Designing a small binder for a BAH domain

An arginine-rich surface poses a chemical problem: its long, charged side chains are well solvated, and a partner that covers them must replace the water they lose. Here they mingle with phenylalanines and valines, mostly on loops and short strands. The target is a BAH domain-containing protein from the legume tribe Phaseoleae, and the sequence shown may be just one domain of it.

Target: MKNVPFVVGDHVTMRPPDTNKPPYVARVEKIEPCRKNDVKVHVRWYYRPEDSIGGRRRFHGVKELFLSDHYDVQSAHAIEGKCVVHSFKNYTKLQDVAAEDYYYRFEYKAATGTFTPDRVVV

Starting binder: GIDLEPLVKRVLLFLLGIYDEADVERVRIRSIRRRGNKLTAVAEFDDDMFEVTAELDEENNKVTDPAFRIRRPRARPPR

The predicted pose of the binder on its target:
Amino acid sequence: MKNVPFVVGDHVTMRPPDTNKPPYVARVEKIEPCRKNDVKVHVRWYYRPEDSIGGRRRFHGVKELFLSDHYDVQSAHAIEGKCVVHSFKNYTKLQDVAAEDYYYRFEYKAATGTFTPDRVVV
Amino acid sequence: GIDLEPLVKRVLLFLLGIYDEADVERVRIRSIRRRGNKLTAVAEFDDDMFEVTAELDEENNKVTDPAFRIRRPRARPPR
Repeated sequence: MKNVPFVVGDHVTMRPPDTNKPPYVARVEKIEPCRKNDVKVHVRWYYRPEDSIGGRRRFHGVKELFLSDHYDVQSAHAIEGKCVVHSFKNYTKLQDVAAEDYYYRFEYKAATGTFTPDRVVV
Repeated sequence: GIDLEPLVKRVLLFLLGIYDEADVERVRIRSIRRRGNKLTAVAEFDDDMFEVTAELDEENNKVTDPAFRIRRPRARPPR
């Protein structure tokens, strides 16, 4: 695999089917070596609050995403660029927030709408 | 046994990242159910309705696996 602009663990933006919508955000979990130019990437989706079952609520941040349990396989051709999805702790330490900066603090179960904290125990 | 109402309030506020003692009084518990060590509660805070779940760890006097869902009406019809 040659000249791939990303590696496992990177966060990427991906072109949505409807160009009027904001890009999808994912974490690259695995990159399959494929013949020719047909590179497949295994991703774990981040959900925007607007796309979650509960919708956007007042306690959600503008740049907040949810790390979902929704995994997928996509063509690398769908990747628009890189972004950064910070832990909430690191996000609050940023001096300047750029357009490509996001954060998460919840894991999200897509089928049920359940949020769990990224932290282990209360 | 353990007083579940204050516990559920603290769990919800922890999940929401709210640590002010005054906010505890703003949580309204609608129901609490316990099945063994599993808790399920419905609570209202700041005009949002939450379903809170957790597991009691009675050995260590704490909860584990806290989670919540936001309750809202069914999705609107497509345009």

All structures and binding outcomes here are computational predictions, and none comes from an assay. Each variant applies swaps to the best binder so far, called the template, and is compared with it.

At the start, binder Phe68 pairs its backbone with target Phe115 and lies among target Phe59, Phe106 and Phe115. Binder Phe50, Leu16 and Ile70 also meet target Phe59, while binder Asp46 and Asp48 form salt bridges with target Arg58 and Arg57, respectively.

The variant with Pro66 to Leu and Ile70 to Thr is likely to bind about as well as the template. Leucine reaches target Pro117 more fully, while the smaller, polar threonine keeps target Arg57 but gives up Gly54, Phe59 and Phe115. Gain and loss may cancel, and the template stays.

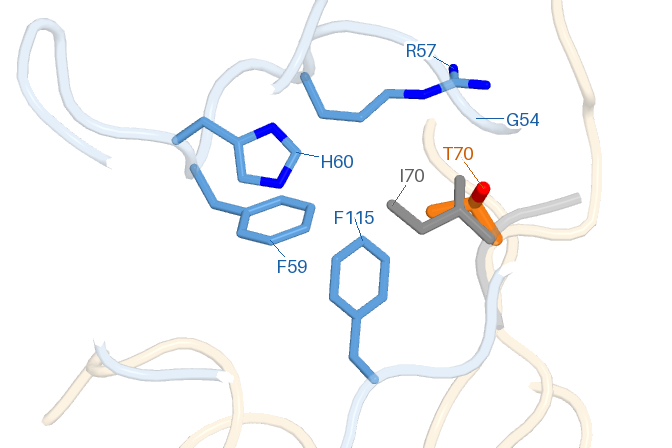
Ile70 to Thr near target Arg57, Phe59 and Phe115, with the old side chain gray, the new one orange and target residues blue. Only one of the repeated predictions is pictured each time, with dashes for its possible hydrogen bonds; the description keeps to bonds found in a majority of the models.

For Phe14 to Tyr with Arg72 to Gln, the predicted result is parity with the template. Tyrosine rests against target Val121, which phenylalanine only grazes, and glutamine removes a positive charge beside target Arg57. However, binder Arg69 loses target Gly113. Neither swap is kept.

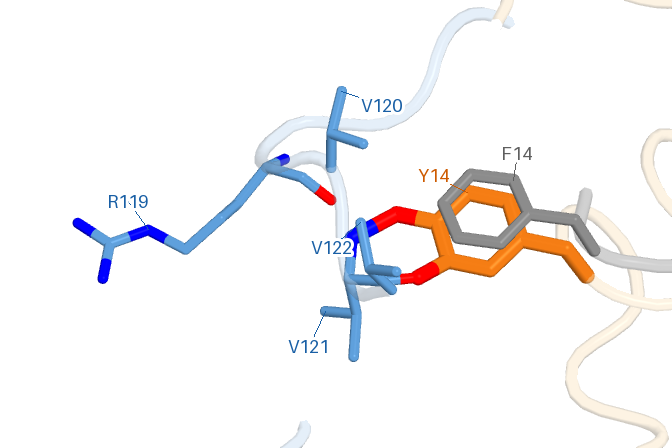
Phe14 to Tyr beside target Arg119 and Val121.

With Phe14 to Ile, Arg69 to Asp and Arg72 to Leu, predicted binding suffers. No reliable placement emerges, so the new contacts are unknown. Arg69 lies along target Gly113 and Thr114 in the template, and a short acid may cover them poorly, but any of these swaps could be responsible.

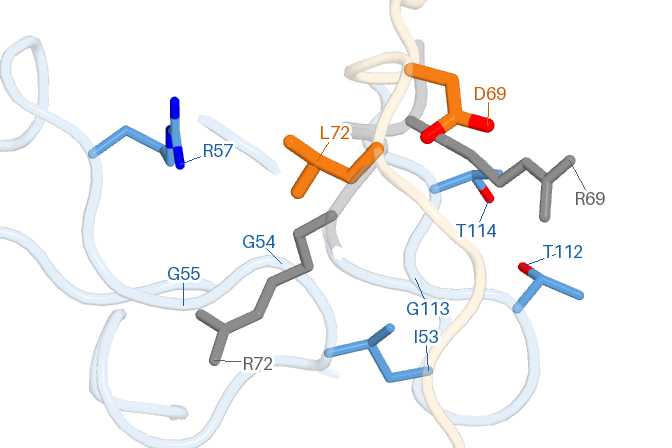
Arg69 to Asp and Arg72 to Leu near target Arg57, Gly113 and Thr114.

Phe14 to Ala together with Gly17 to Asp produces much tighter predicted binding. Glycine has no lasting contact, whereas the loop aspartate lies against target Phe88 and forms salt bridges with target Arg105 and Arg119. At position 14, in the first helix, the backbone now hydrogen-bonds to target Arg119, and neighboring Leu15 gains target Val121. Removing the ring plausibly lets the helix approach as the acid engages the arginines. The pair enters the template.

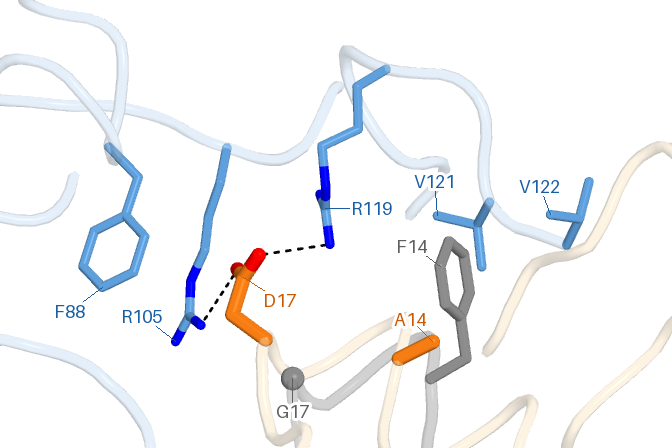
Phe14 to Ala and Gly17 to Asp among target Phe88, Arg105 and Arg119.

Leu15 to Met with Asp23 to Leu leaves the design a stronger binder in the model. Flexible methionine retains the nonpolar contacts with target Pro117 and Val121, and its backbone adds a hydrogen bond to target Arg119. Position 23, in the second helix, stays clear of the target, though an indirect effect is possible. Both swaps are carried forward.

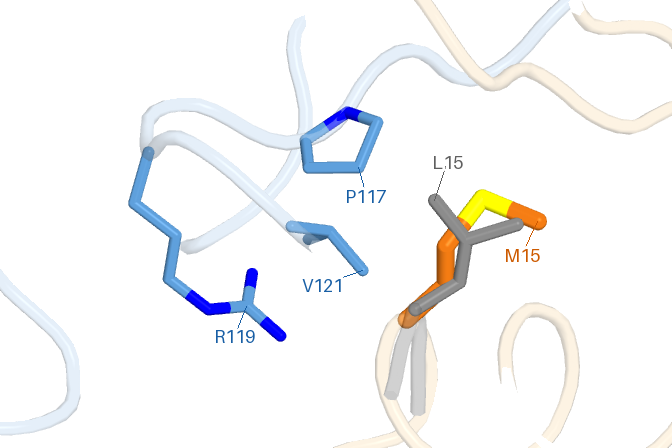
Leu15 to Met beside target Pro117, Arg119 and Val121.

For Pro6 to Arg with Glu25 to Gly, computed affinity holds steady. Neither helical position makes a lasting target contact before or after, which probably explains the tolerance. The template is unchanged.

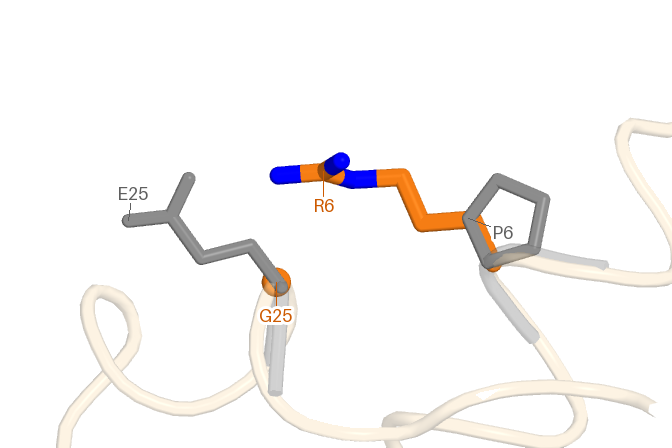
Pro6 to Arg and Glu25 to Gly, with no target residue near enough to draw.

The variant with Val11 to Tyr and Asp46 to Tyr is likely to bind far less avidly than the template. The model cannot place it with confidence. Tyrosine cannot reproduce the salt bridge from loop residue Asp46 to target Arg58, and a large ring at 11 might crowd the helix near target Val121. These explanations cannot be separated.

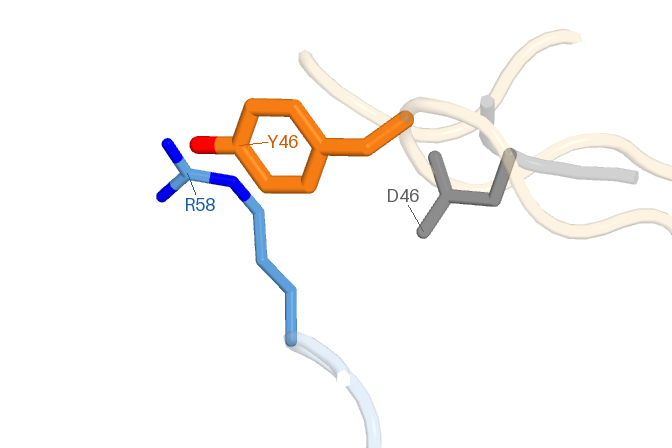
Asp46 to Tyr beside target Arg58.

Glu21 to Asp with Lys62 to Thr comes out level with the template in predicted binding. Position 21 remains out of contact, and threonine, on a strand, just brushes target Val122. Binder Asp46 fits less closely against target Arg58, and binder Arg72 loses a hydrogen bond to the backbone of target Ile53. The pair is set aside.

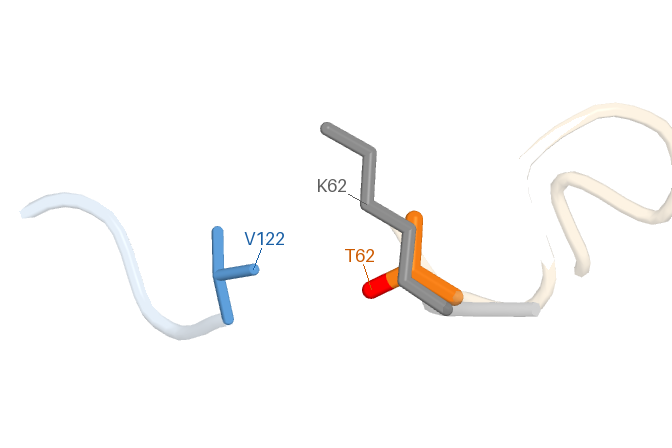
Lys62 to Thr near target Val122.

With Leu16 to Ile, Lys62 to Thr and Arg72 to Gly, modelled binding improves. Isoleucine preserves the contact with target Phe59 and the backbone hydrogen bond to target Arg105. Threonine now settles against target Val122, while glycine gives up target Ile53 and Gly54 and removes a positive charge from this basic region. Thr62 brought no net gain in the previous variant, so the benefit may depend on its companions. All three join the template.

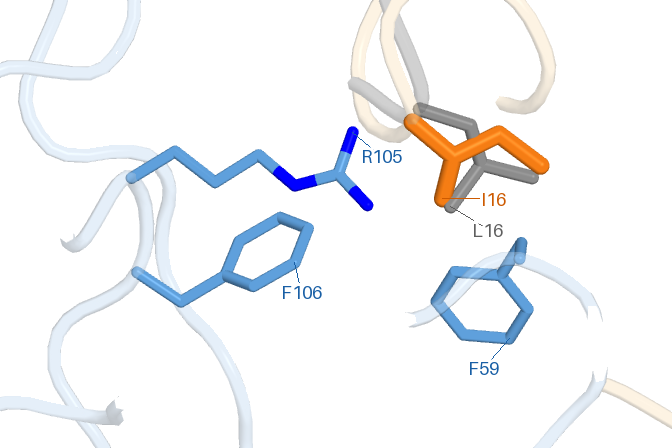
Leu16 to Ile among target Phe59, Arg105 and Phe106.

Tyr19 to Trp with Asp48 to Glu gives looser predicted binding than the template. Tryptophan loses a faint contact with target Arg119, but the longer acid keeps the salt bridge to target Arg57, and the backbone of binder Asp46 gains a hydrogen bond to target Arg58. The contacts do not readily explain the loss.

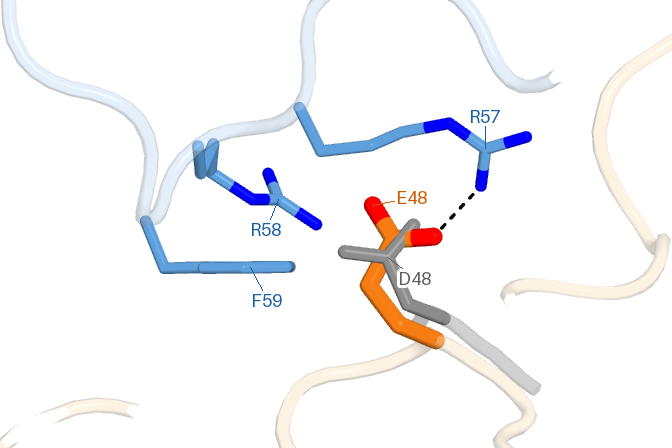
Asp48 to Glu near target Arg57, Arg58 and Phe59.

Met15 to Leu, Asp47 to Tyr and Arg69 to Gln together make a weaker binder by prediction. Leucine keeps methionine's contacts, so the backbone hydrogen bond does not require methionine. Tyrosine forfeits the salt bridge that Asp47 makes with target Arg58 in this template, and glutamine hydrogen-bonds to target Thr114 but leaves Gly113. The lost charge pair is a plausible cause.

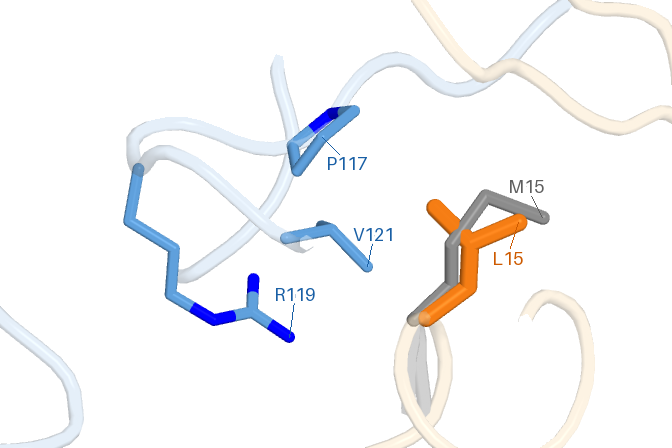
Met15 to Leu beside target Pro117, Arg119 and Val121.

For Asp17 to Glu with Ala75 to Trp, predicted affinity declines sharply. Position 75 is out of contact either way. Glutamate still meets target Phe88, but the salt bridges to target Arg105 and Arg119 vanish. Binder Ala14 and Met15 also lose their backbone bonds to target Arg119, and Met15 leaves target Val121. The charge is unchanged, so one extra methylene seems enough to upset the geometry.

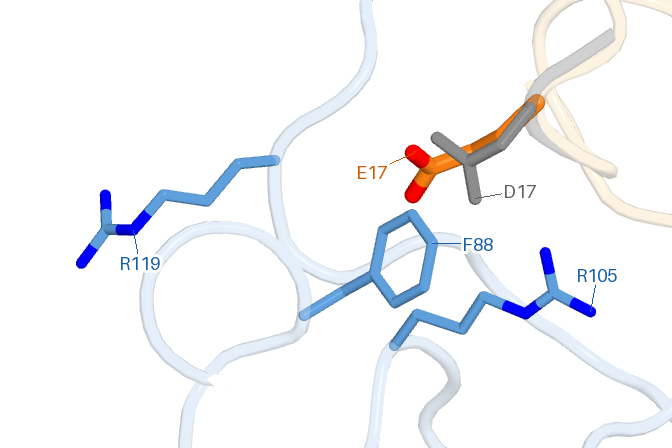
Asp17 to Glu among target Phe88, Arg105 and Arg119.

The variant with Pro66 to Tyr, Ile70 to Val and Ala75 to Ile is expected to bind far less avidly. Tyrosine trades target Val121 for Val122, pairing backbones with it, and binder Met15 also loses target Val121. Valine keeps target Phe59 but not Arg57 or Phe115, and position 75 remains free. Since an earlier template tolerated threonine at 70, the rearrangement around 66 may matter more.

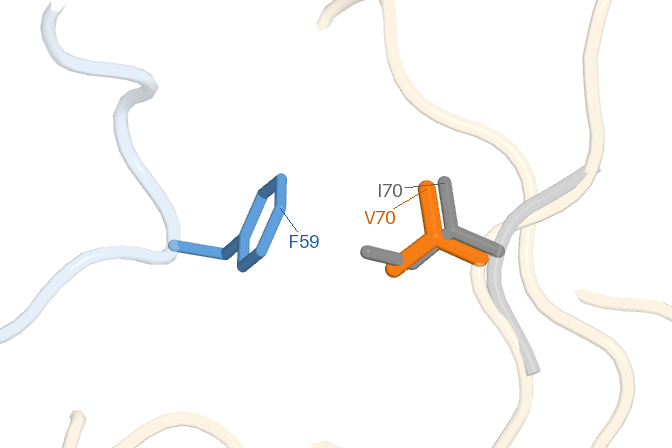
Ile70 to Val near target Phe59, with the old binder laid onto the new pose.

For Asp17 to Thr, Lys38 to Glu and Asp47 to Gly, the computed result is a loss relative to the template. Threonine only skims target Arg105, glycine abandons target Arg58, and position 38 stays away from the interface. The helix backbone again releases target Arg119. Removing acids that face arginines probably accounts for the decline.

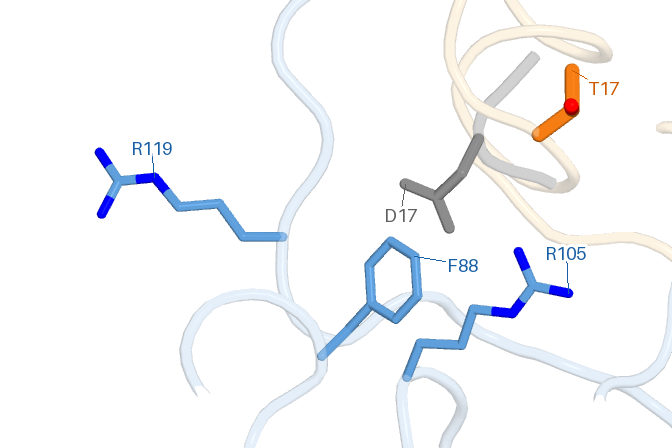
Asp17 to Thr near target Phe88, Arg105 and Arg119.

With Ala14 to Val and Arg74 to Met, predicted binding suffers badly. Position 74 has no lasting contact in either form. Valine meets target Val121, but binder Met15 loses it, and the backbone bonds from 14 and 15 to target Arg119 disappear. The branched side chain appears to hold the helix away, consistent with the earlier gain when alanine replaced phenylalanine.

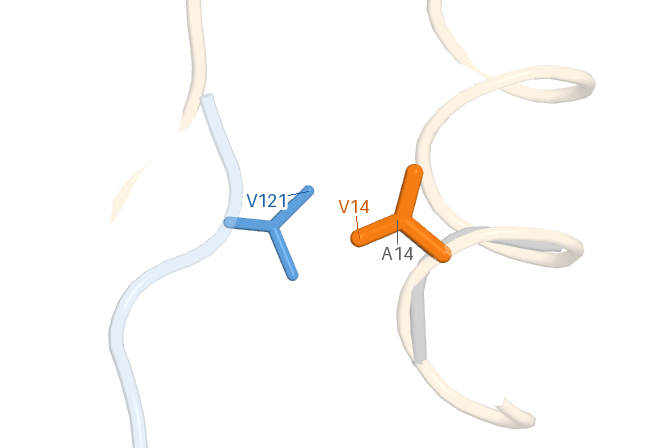
Ala14 to Val beside target Val121.

Asp17 to His with Asp47 to Gln produces looser modelled binding. Histidine lies against target Phe88 and hydrogen-bonds to target Arg105, while glutamine hardly reaches target Arg58. Neither keeps its salt bridging, and the helix again loses target Arg119 and the contact between Met15 and target Val121. Polarity alone seems a poor substitute for negative charge.

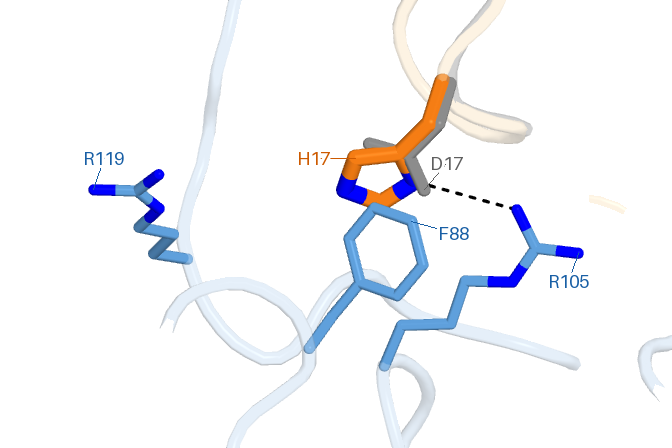
Asp17 to His among target Phe88, Arg105 and Arg119.

Val63 to His with Arg69 to Ala leaves a much weaker binder in the prediction. No dependable pose is found. Histidine puts a polar ring near target Val121 and Val122, and alanine removes the long side chain beside target Gly113 and Thr114. Either could contribute.

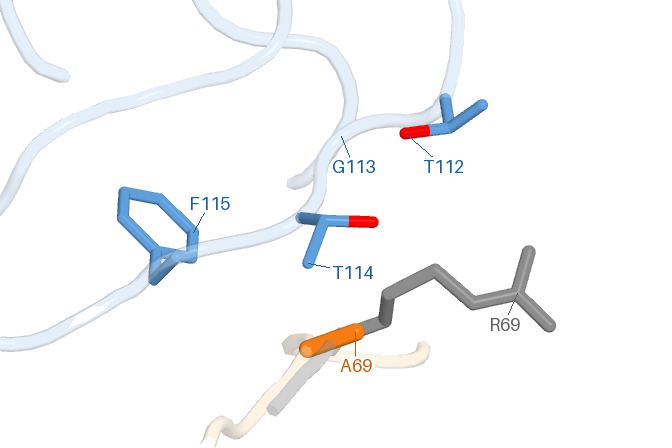
Arg69 to Ala near target Gly113 and Thr114, with the variant laid onto the earlier design's pose.

The best design is therefore the template carrying Ala14, Met15, Ile16, Asp17, Leu23, Thr62 and Gly72. Its interface is modelled with confidence, and it is predicted to bind far better than the starting binder.

Final binder: GIDLEPLVKRVLLAMIDIYDEALVERVRIRSIRRRGNKLTAVAEFDDDMFEVTAELDEENNTVTDPAFRIRGPRARPPR

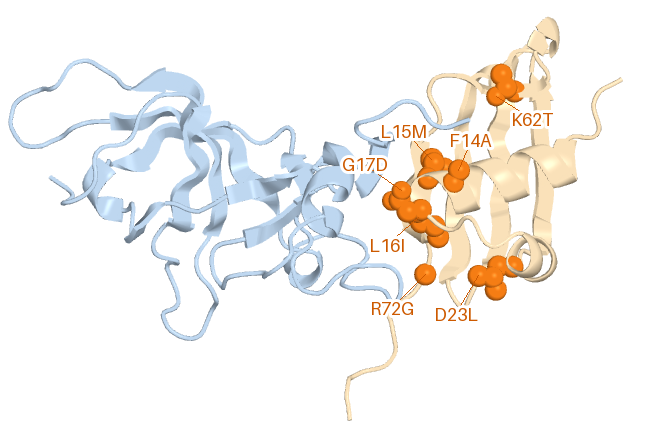
The whole final complex, target pale blue and binder pale orange, with side chains that differ from the start as orange spheres.

The predictions favor a short acid at binder position 17, facing target Arg105 and Arg119, and a small residue at 14 that lets the helix backbone approach. They favor nonpolar side chains at 15 and 16, against target Pro117, Val121 and Phe59, and aspartates at 46 to 48, facing target Arg57 and Arg58. Binder Phe50 and Phe68, never varied, join Ile70 on the target's aromatic patch, while Thr62 and Pro66 meet its terminal valines and Arg69 lies along its strand. The things to avoid, judging from swaps made in combination, are lengthening or neutralizing Asp17, enlarging Ala14, removing the acids near target Arg58, shortening Arg69 and introducing rings at 11, 63 or 66.